The starting design was a 76-residue helical minibinder, modelled with its third helix lying along the helices of its target, the small subunit of exodeoxyribonuclease 7 from Alphaproteobacteria.

Target sequence: MTKPETSPLPENFEQAMGELETIVRQLESGQDSLENSISLYERGIQLKKYCENQLEDAQMKIEKLTFDALGAPAKSETLK

Starting sequence: MSEIEASIEVAKKIPKISSLLEEEDYEGVIEELEELLEYVDDEAKEEVEKAIKLASQAKRLVKVEKALEELEEESN

Here is the predicted structure of the unmutated complex.
């Protein structure tokens, strides 16, 4: 008897994104049955939502990381 | 003088990166951040590399979102 579990979420963004990209390539090929295509699409939507949550406020995060890098104290001495 | 010039060049990148982010031009953001790596110390380099990774993830997601949207439209 298998134990029911919630749908497995990926462990991290890279795993989710890689699976999502693979699913999209497979759907774009148009070679899957209708039943398989529906299942792949549903999984793709689940993965997209996961990735969206992981990248929530990505613009603000990128700006903050860039601003923090510019505020770092030691950049003045090292040029290569 | 060179330290002041480097600081000015680096400071100019903030508004440029912000503009590219508003356009969702993550390729442009990555290019500017990679250029910034040449001007920062090791500690700041880690922060810039995190920003590059995040921009790369956003780029990939935008591409996939558009592909899924097109597939959804075709199924209607």
């Amino acid at each position: 008897m298998t134990k029911p579990e919630t749908s497995p979420l990926p462990e991290n963004f890279e795993q989710a994104m890689g699976e999502l990209e693979t699913i999209v390539r497979q759907l774009e090929s148009g070679q899957d049955s209708l039943e398989n295509s529906i299942s792949l699409y549903e999984r793709g939507i689940q993965l997209k939502k996961y990735c969206e949550n992981q990248l929530e406020d990505a613009q603000m995060k990128i700006e903050k990381l860039t601003f923090d890098a510019l505020g770092a104290p030691a950049k003045s001495e090292t040029l290569k | 003088m060179s330290e002041i010039e480097a600081s000015i060049e680096v400071a100019k990148k903030i508004p440029k990166i912000s503009s590219l982010l508003e356009e969702e031009d993550y390729e442009g953001v990555i290019e500017e951040l990679e250029e910034l790596l040449e001007y920062v110390d090791d500690e700041a380099k880690e922060e810039v590399e995190k920003a590059i990774k995040l921009a790369s993830q956003a780029k990939r997601l935008v591409k996939v979102e558009k592909a899924l949207e097109e597939l959804e439209e075709e199924s209607n």

On the binder's third helix, Leu61, Val64 and Leu68 met a largely hydrophobic surface including target Met17, Leu20, Val24, Tyr41 and Leu55. Binder Arg60 formed salt bridges with target Glu14 and Glu21, while Val10 and Ile14 on the binder's first helix rested against target Leu70. All structures and binding changes here were computed, not measured. Each variant was built from the parent, the best design up to that point.

With the starting design as the baseline, Q57P, L61V and E70S sharply lowered predicted affinity. Binder Gln57 and Leu61 had both touched target Leu55, whereas binder Glu70 had no lasting partner. The variant could not be placed reliably and was dropped. Proline may have disrupted the third helix, but no swap was isolated.

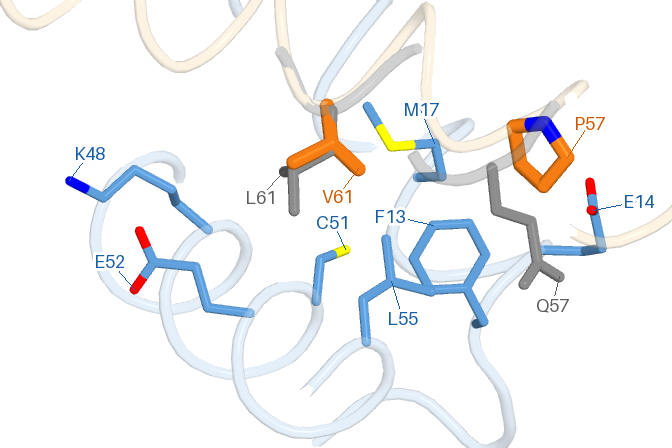
L61V and Q57P, overlaid on the parent's pose near target Phe13, Met17 and Leu55, with old side chains gray, new ones orange and target residues blue. Throughout, dashed lines are the polar contacts of just the one model drawn; the description keeps to bonds found in a majority of the models.

The predicted consequence of A51G, R60K and L68E was greatly weakened binding. No dependable pose emerged, and the parent stayed. Glycine removed the methyl group that had met target Leu65, lysine altered the salt-bridging group, and glutamate plausibly suited target Val24 and Tyr41 less than leucine had.

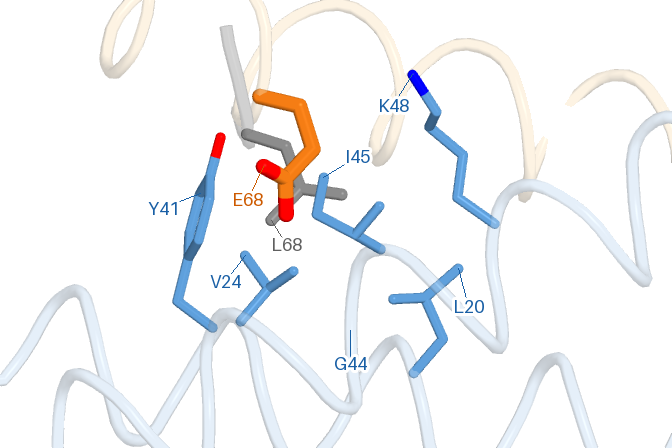
L68E, overlaid on the parent's pose near target Val24, Tyr41 and Lys48.

Under the L61Y and L68W variant, interaction with the target was predicted to be favoured. Binder Tyr61 kept leucine's partners, reached target Lys48 and hydrogen-bonded to target Glu52. Binder Trp68 also kept its predecessor's partners and spread onto target Leu20, Leu27, Gly44 and Ile45. The larger rings probably filled this surface better, outweighing contacts lost by binder Gln57 and Glu65. Both swaps were carried forward.

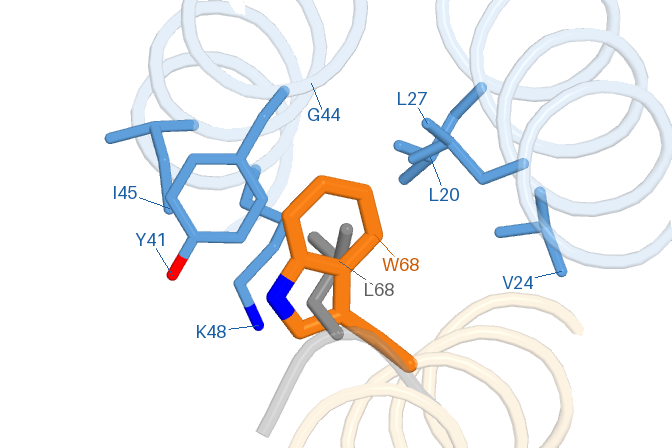
L68W among target Leu20, Val24, Leu27, Tyr41 and Ile45.

For E3N, V40I and R60Y, computed binding was much lower. The variant's placement was uncertain, and it was discarded. Binder Glu3 and Val40 had made little or no contact, so the likeliest cause was losing the arginine's positive charge between target Glu14 and Glu21.

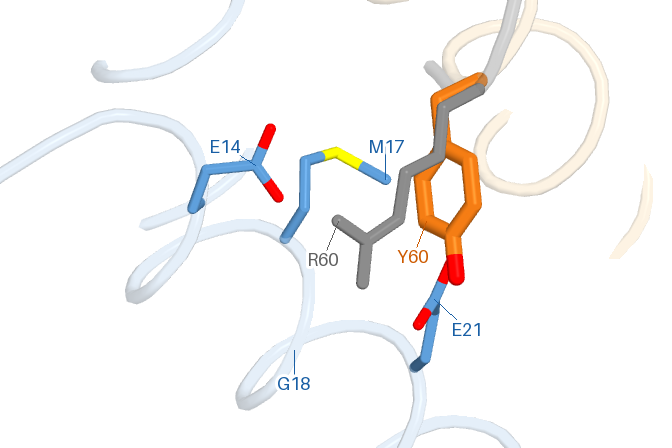
R60Y, overlaid on the parent's pose near target Glu14, Met17 and Glu21.

Swapping in E24K and V64A left predicted binding about level with the parent's. Binder position 24 stayed outside the interface. Binder Ala64 kept target Leu20 but lost Met17 and Glu21, and binder Trp68 lost target Val24. A smaller side chain at 64 seemed tolerable, though neither swap was kept.

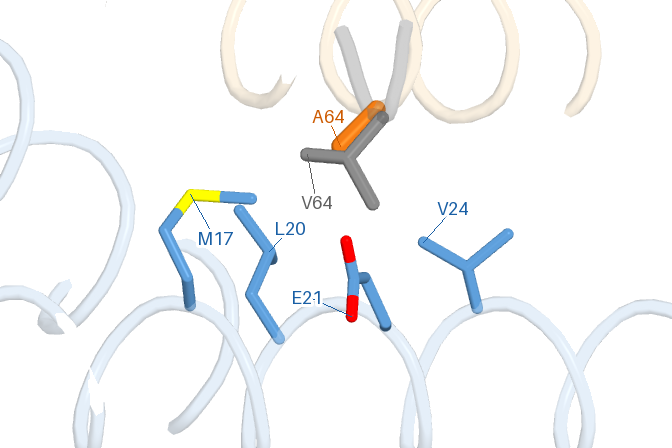
V64A beside target Met17, Leu20, Glu21 and Val24.

The change was E3V, E47N and L71F; the modelled hold on the target was tighter. Binder Phe71 kept target Leu27 and traded Val24 and Glu28 for Tyr41, plausibly a better partner for a ring. Binder Asn47 still met target Leu65, and binder Val3 grazed target Ala74. Elsewhere, binder Tyr26 gained target Leu55, and binder Tyr61 exchanged target Lys48 for Phe13. Credit could not be divided, and all three swaps entered the parent.

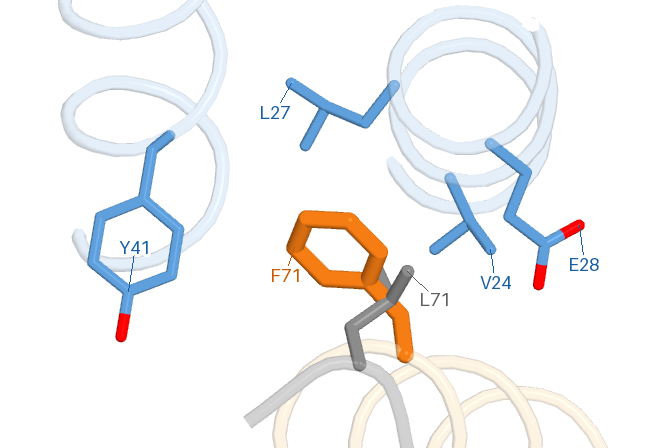
L71F beside target Val24, Leu27, Glu28 and Tyr41.

Against this parent, S7E, D41S and A58L steeply lowered predicted affinity. Binder Ala58 had only brushed target Phe13 and Leu55; leucine met target Lys48, Cys51 and Glu52 in a different pose. Binder Glu7 now lay against target Phe67 and Leu70, while binder Ser41 had no stable contact. Bulk at 58 may have displaced the helix. The parent was retained.

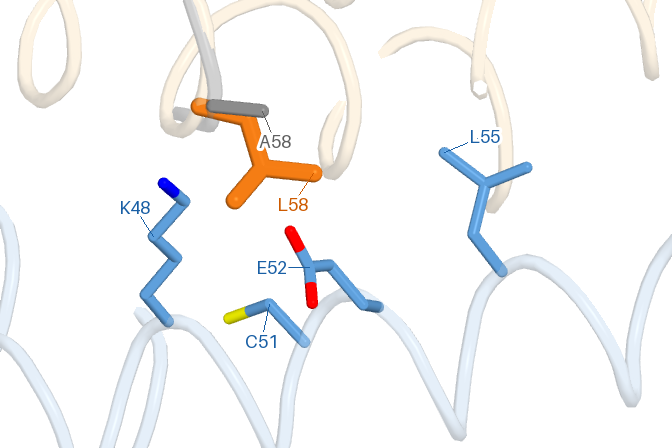
A58L near target Lys48, Cys51 and Glu52, with the parent overlaid on the variant's pose.

Q57K, V64A and W68L resulted in much weaker computed binding. Binder Leu68 fell short of target Leu20, Leu27 and Ile45, binder Lys57 lacked glutamine's hydrogen bond to target Glu14, and binder Ala64 lost target Glu21. Since V64A had been tolerated earlier, suspicion fell mainly on the missing tryptophan ring, though Q57K may have contributed. None was kept.

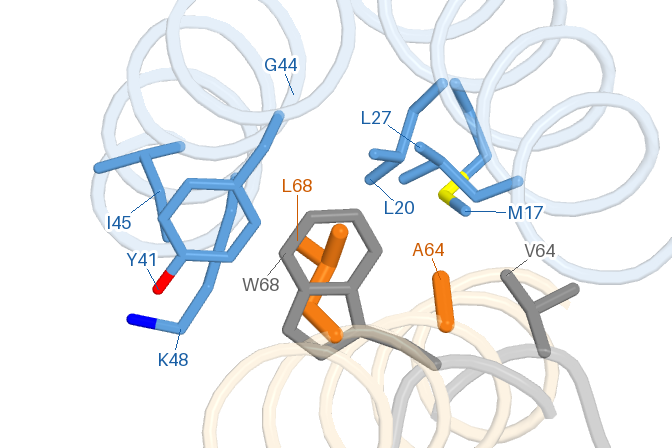
W68L and V64A near target Leu20, Leu27, Tyr41 and Ile45.

Under M1F, V40L and Y61F, the modelled interaction was strongly disfavoured. The pose changed, taking binder residue 61 from target Phe13, Met17 and Leu55 to the patch that binder Trp68 had covered. Binder Phe1 and Leu40 made little or no contact. The tyrosine hydroxyl may have helped position the helix, although its earlier hydrogen bond was not evident in this parent. The variant was dropped.

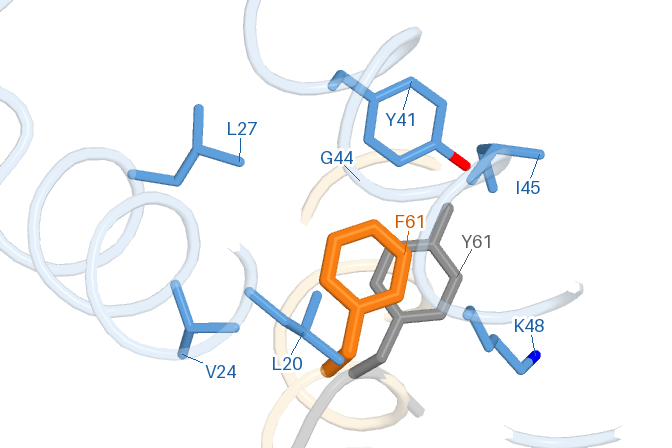
Y61F near target Leu20, Val24 and Tyr41, with the parent overlaid on the variant's pose.

For I14W, L21Q and E72R, predicted binding was far lower. Binder Ile14 had rested on target Phe67 and Leu70, binder Leu21 on target Ile62 and Glu63, and binder Glu72 had hydrogen-bonded to target Tyr41. Crowding, added polarity or charge reversal could each have hurt, but there was no trustworthy pose to inspect. The parent stood.

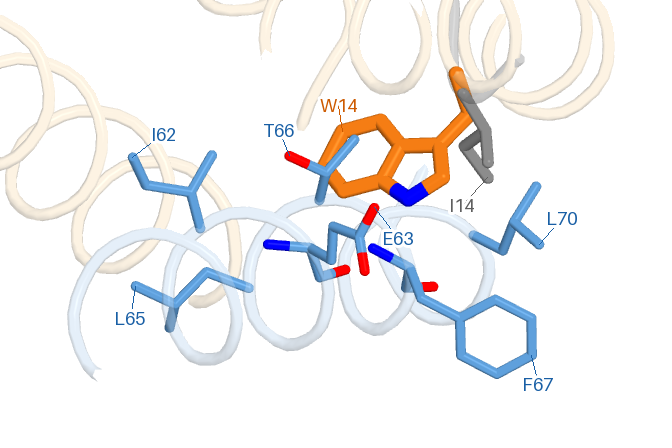
I14W, overlaid on the parent's pose near target Thr66, Phe67 and Leu70.

With S7E and K50E swapped in, the design ended up a weaker predicted binder. Binder position 7 lost its faint contact with target Leu70 and Pro73, while binder Glu50 sat more firmly on target Leu65. Binder Leu21 and Tyr26 lost their hydrogen bonds to target Gln59, suggesting an indirect cost. Neither swap was retained.

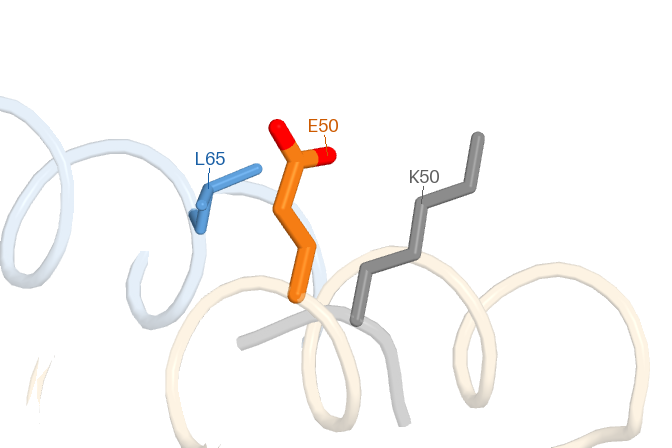
K50E beside target Leu65.

The change was D41V, Y61V and A67F; the computed hold was much looser. Binder Val61 kept target Phe13 and Leu55 but lost Met17, Cys51 and Glu52. Binder Val41 settled against target Ala74 and Lys75, and binder Phe67 against target Val24, Leu27 and Glu28. Those gains apparently could not replace the ring at 61, and the parent stayed.

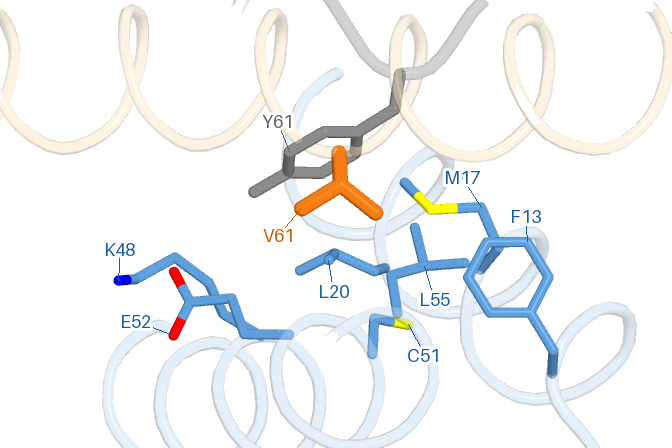
Y61V among target Phe13, Met17, Cys51, Glu52 and Leu55.

Relative to the parent, V10A and Q57K lowered predicted affinity. Binder Ala10 kept target Leu70 but lost Ala69, while binder Lys57 turned the hydrogen bond with target Glu14 into a salt bridge. Exposed salt bridges often earn little, and the lost hydrophobic contact may have mattered more. Both swaps were dropped.

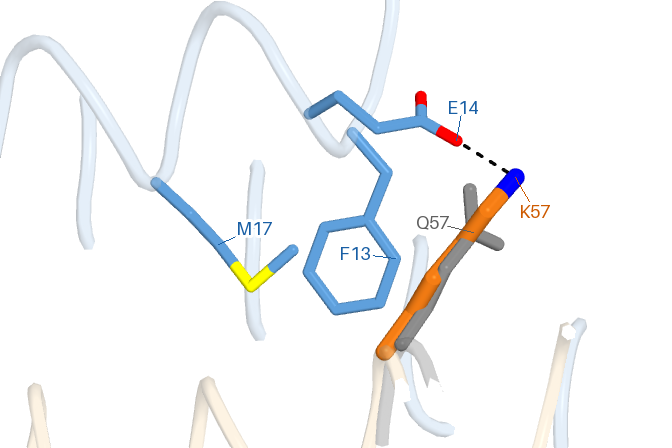
Q57K beside target Phe13, Glu14 and Met17.

The modelled consequence of E38V and V40A was weakened binding. Binder position 38 had no persistent partner before or after, and position 40 lost only a glancing contact with target Ala69. The contacts did not explain the result, and the parent was kept.

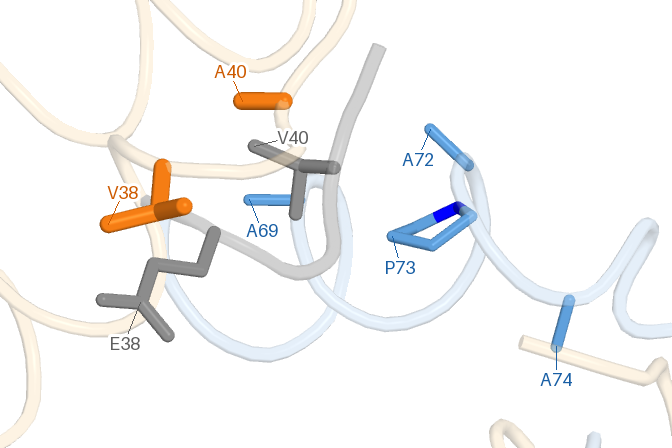
V40A and E38V, shown with target Ala69, Ala72, Pro73 and Ala74.

Under D41M and V64K, the predicted interaction was heavily disfavoured. Binder Met41 engaged a target loop that aspartate had only skimmed, adding a backbone hydrogen bond to target Ala72. Binder Lys64 kept target Glu21 but lost Leu20, which both valine and alanine had reached. A long, charged side chain probably fitted this hydrophobic spot poorly. Neither swap went forward.

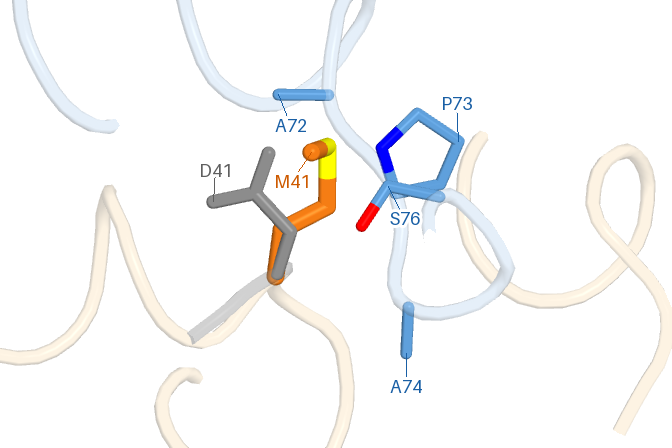
D41M near target Ala72, Pro73, Ala74 and Ser76, with the parent overlaid on the variant's pose.

For V10F and E65Q, computed binding was lower. Binder Gln65 removed a negative charge near target Glu52 and hydrogen-bonded to target Lys48. However, binder Phe10 lost target Ala69, and binder Tyr26 and Tyr61 lost target Leu55 and Phe13 respectively. The bulkier residue at 10 may have unsettled the fit, though the swaps were not separated. The parent remained.

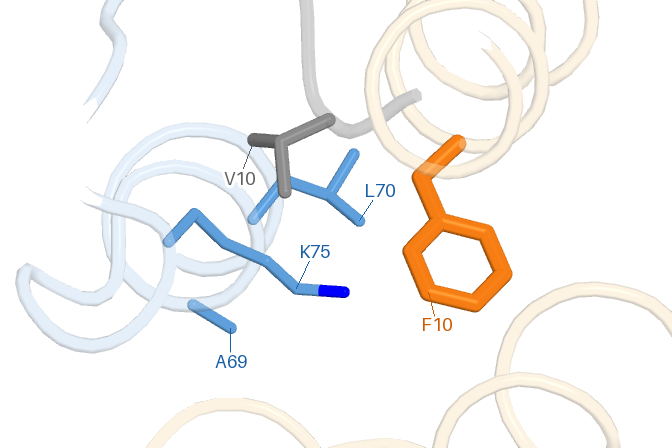
V10F beside target Ala69, Leu70 and Lys75.

The best design carried E3V, E47N, L61Y, L68W and L71F. It had a confidently modelled interface and was predicted to bind far better than the start.

Final sequence: MSVIEASIEVAKKIPKISSLLEEEDYEGVIEELEELLEYVDDEAKENVEKAIKLASQAKRYVKVEKAWEEFEEESN

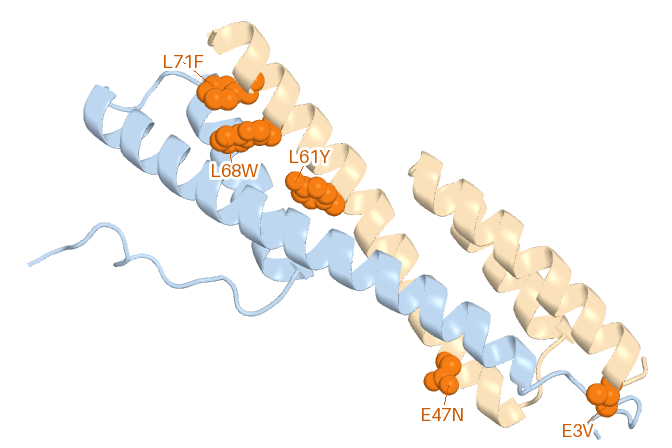
The final complex, with the target pale blue, the binder pale orange and the changed side chains as orange spheres.

The predictions favoured aromatic side chains along the binder's third helix: tyrosine at 61 over target Met17 and Leu55, tryptophan at 68 spanning target Leu20 and Tyr41, and phenylalanine at 71 beside target Leu27. They also favoured keeping binder Arg60 between target Glu14 and Glu21, a small nonpolar residue at 64, and the binder's aliphatic Val10, Ile14 and Leu21 against the target stretch from Ile62 to Leu70. Because swaps came in groups, each preference remained an inference. The predictions argued against proline in the third helix, bulk at binder positions 10, 14 or 58, charge at 64 or 68, and trimming Tyr61 or Trp68.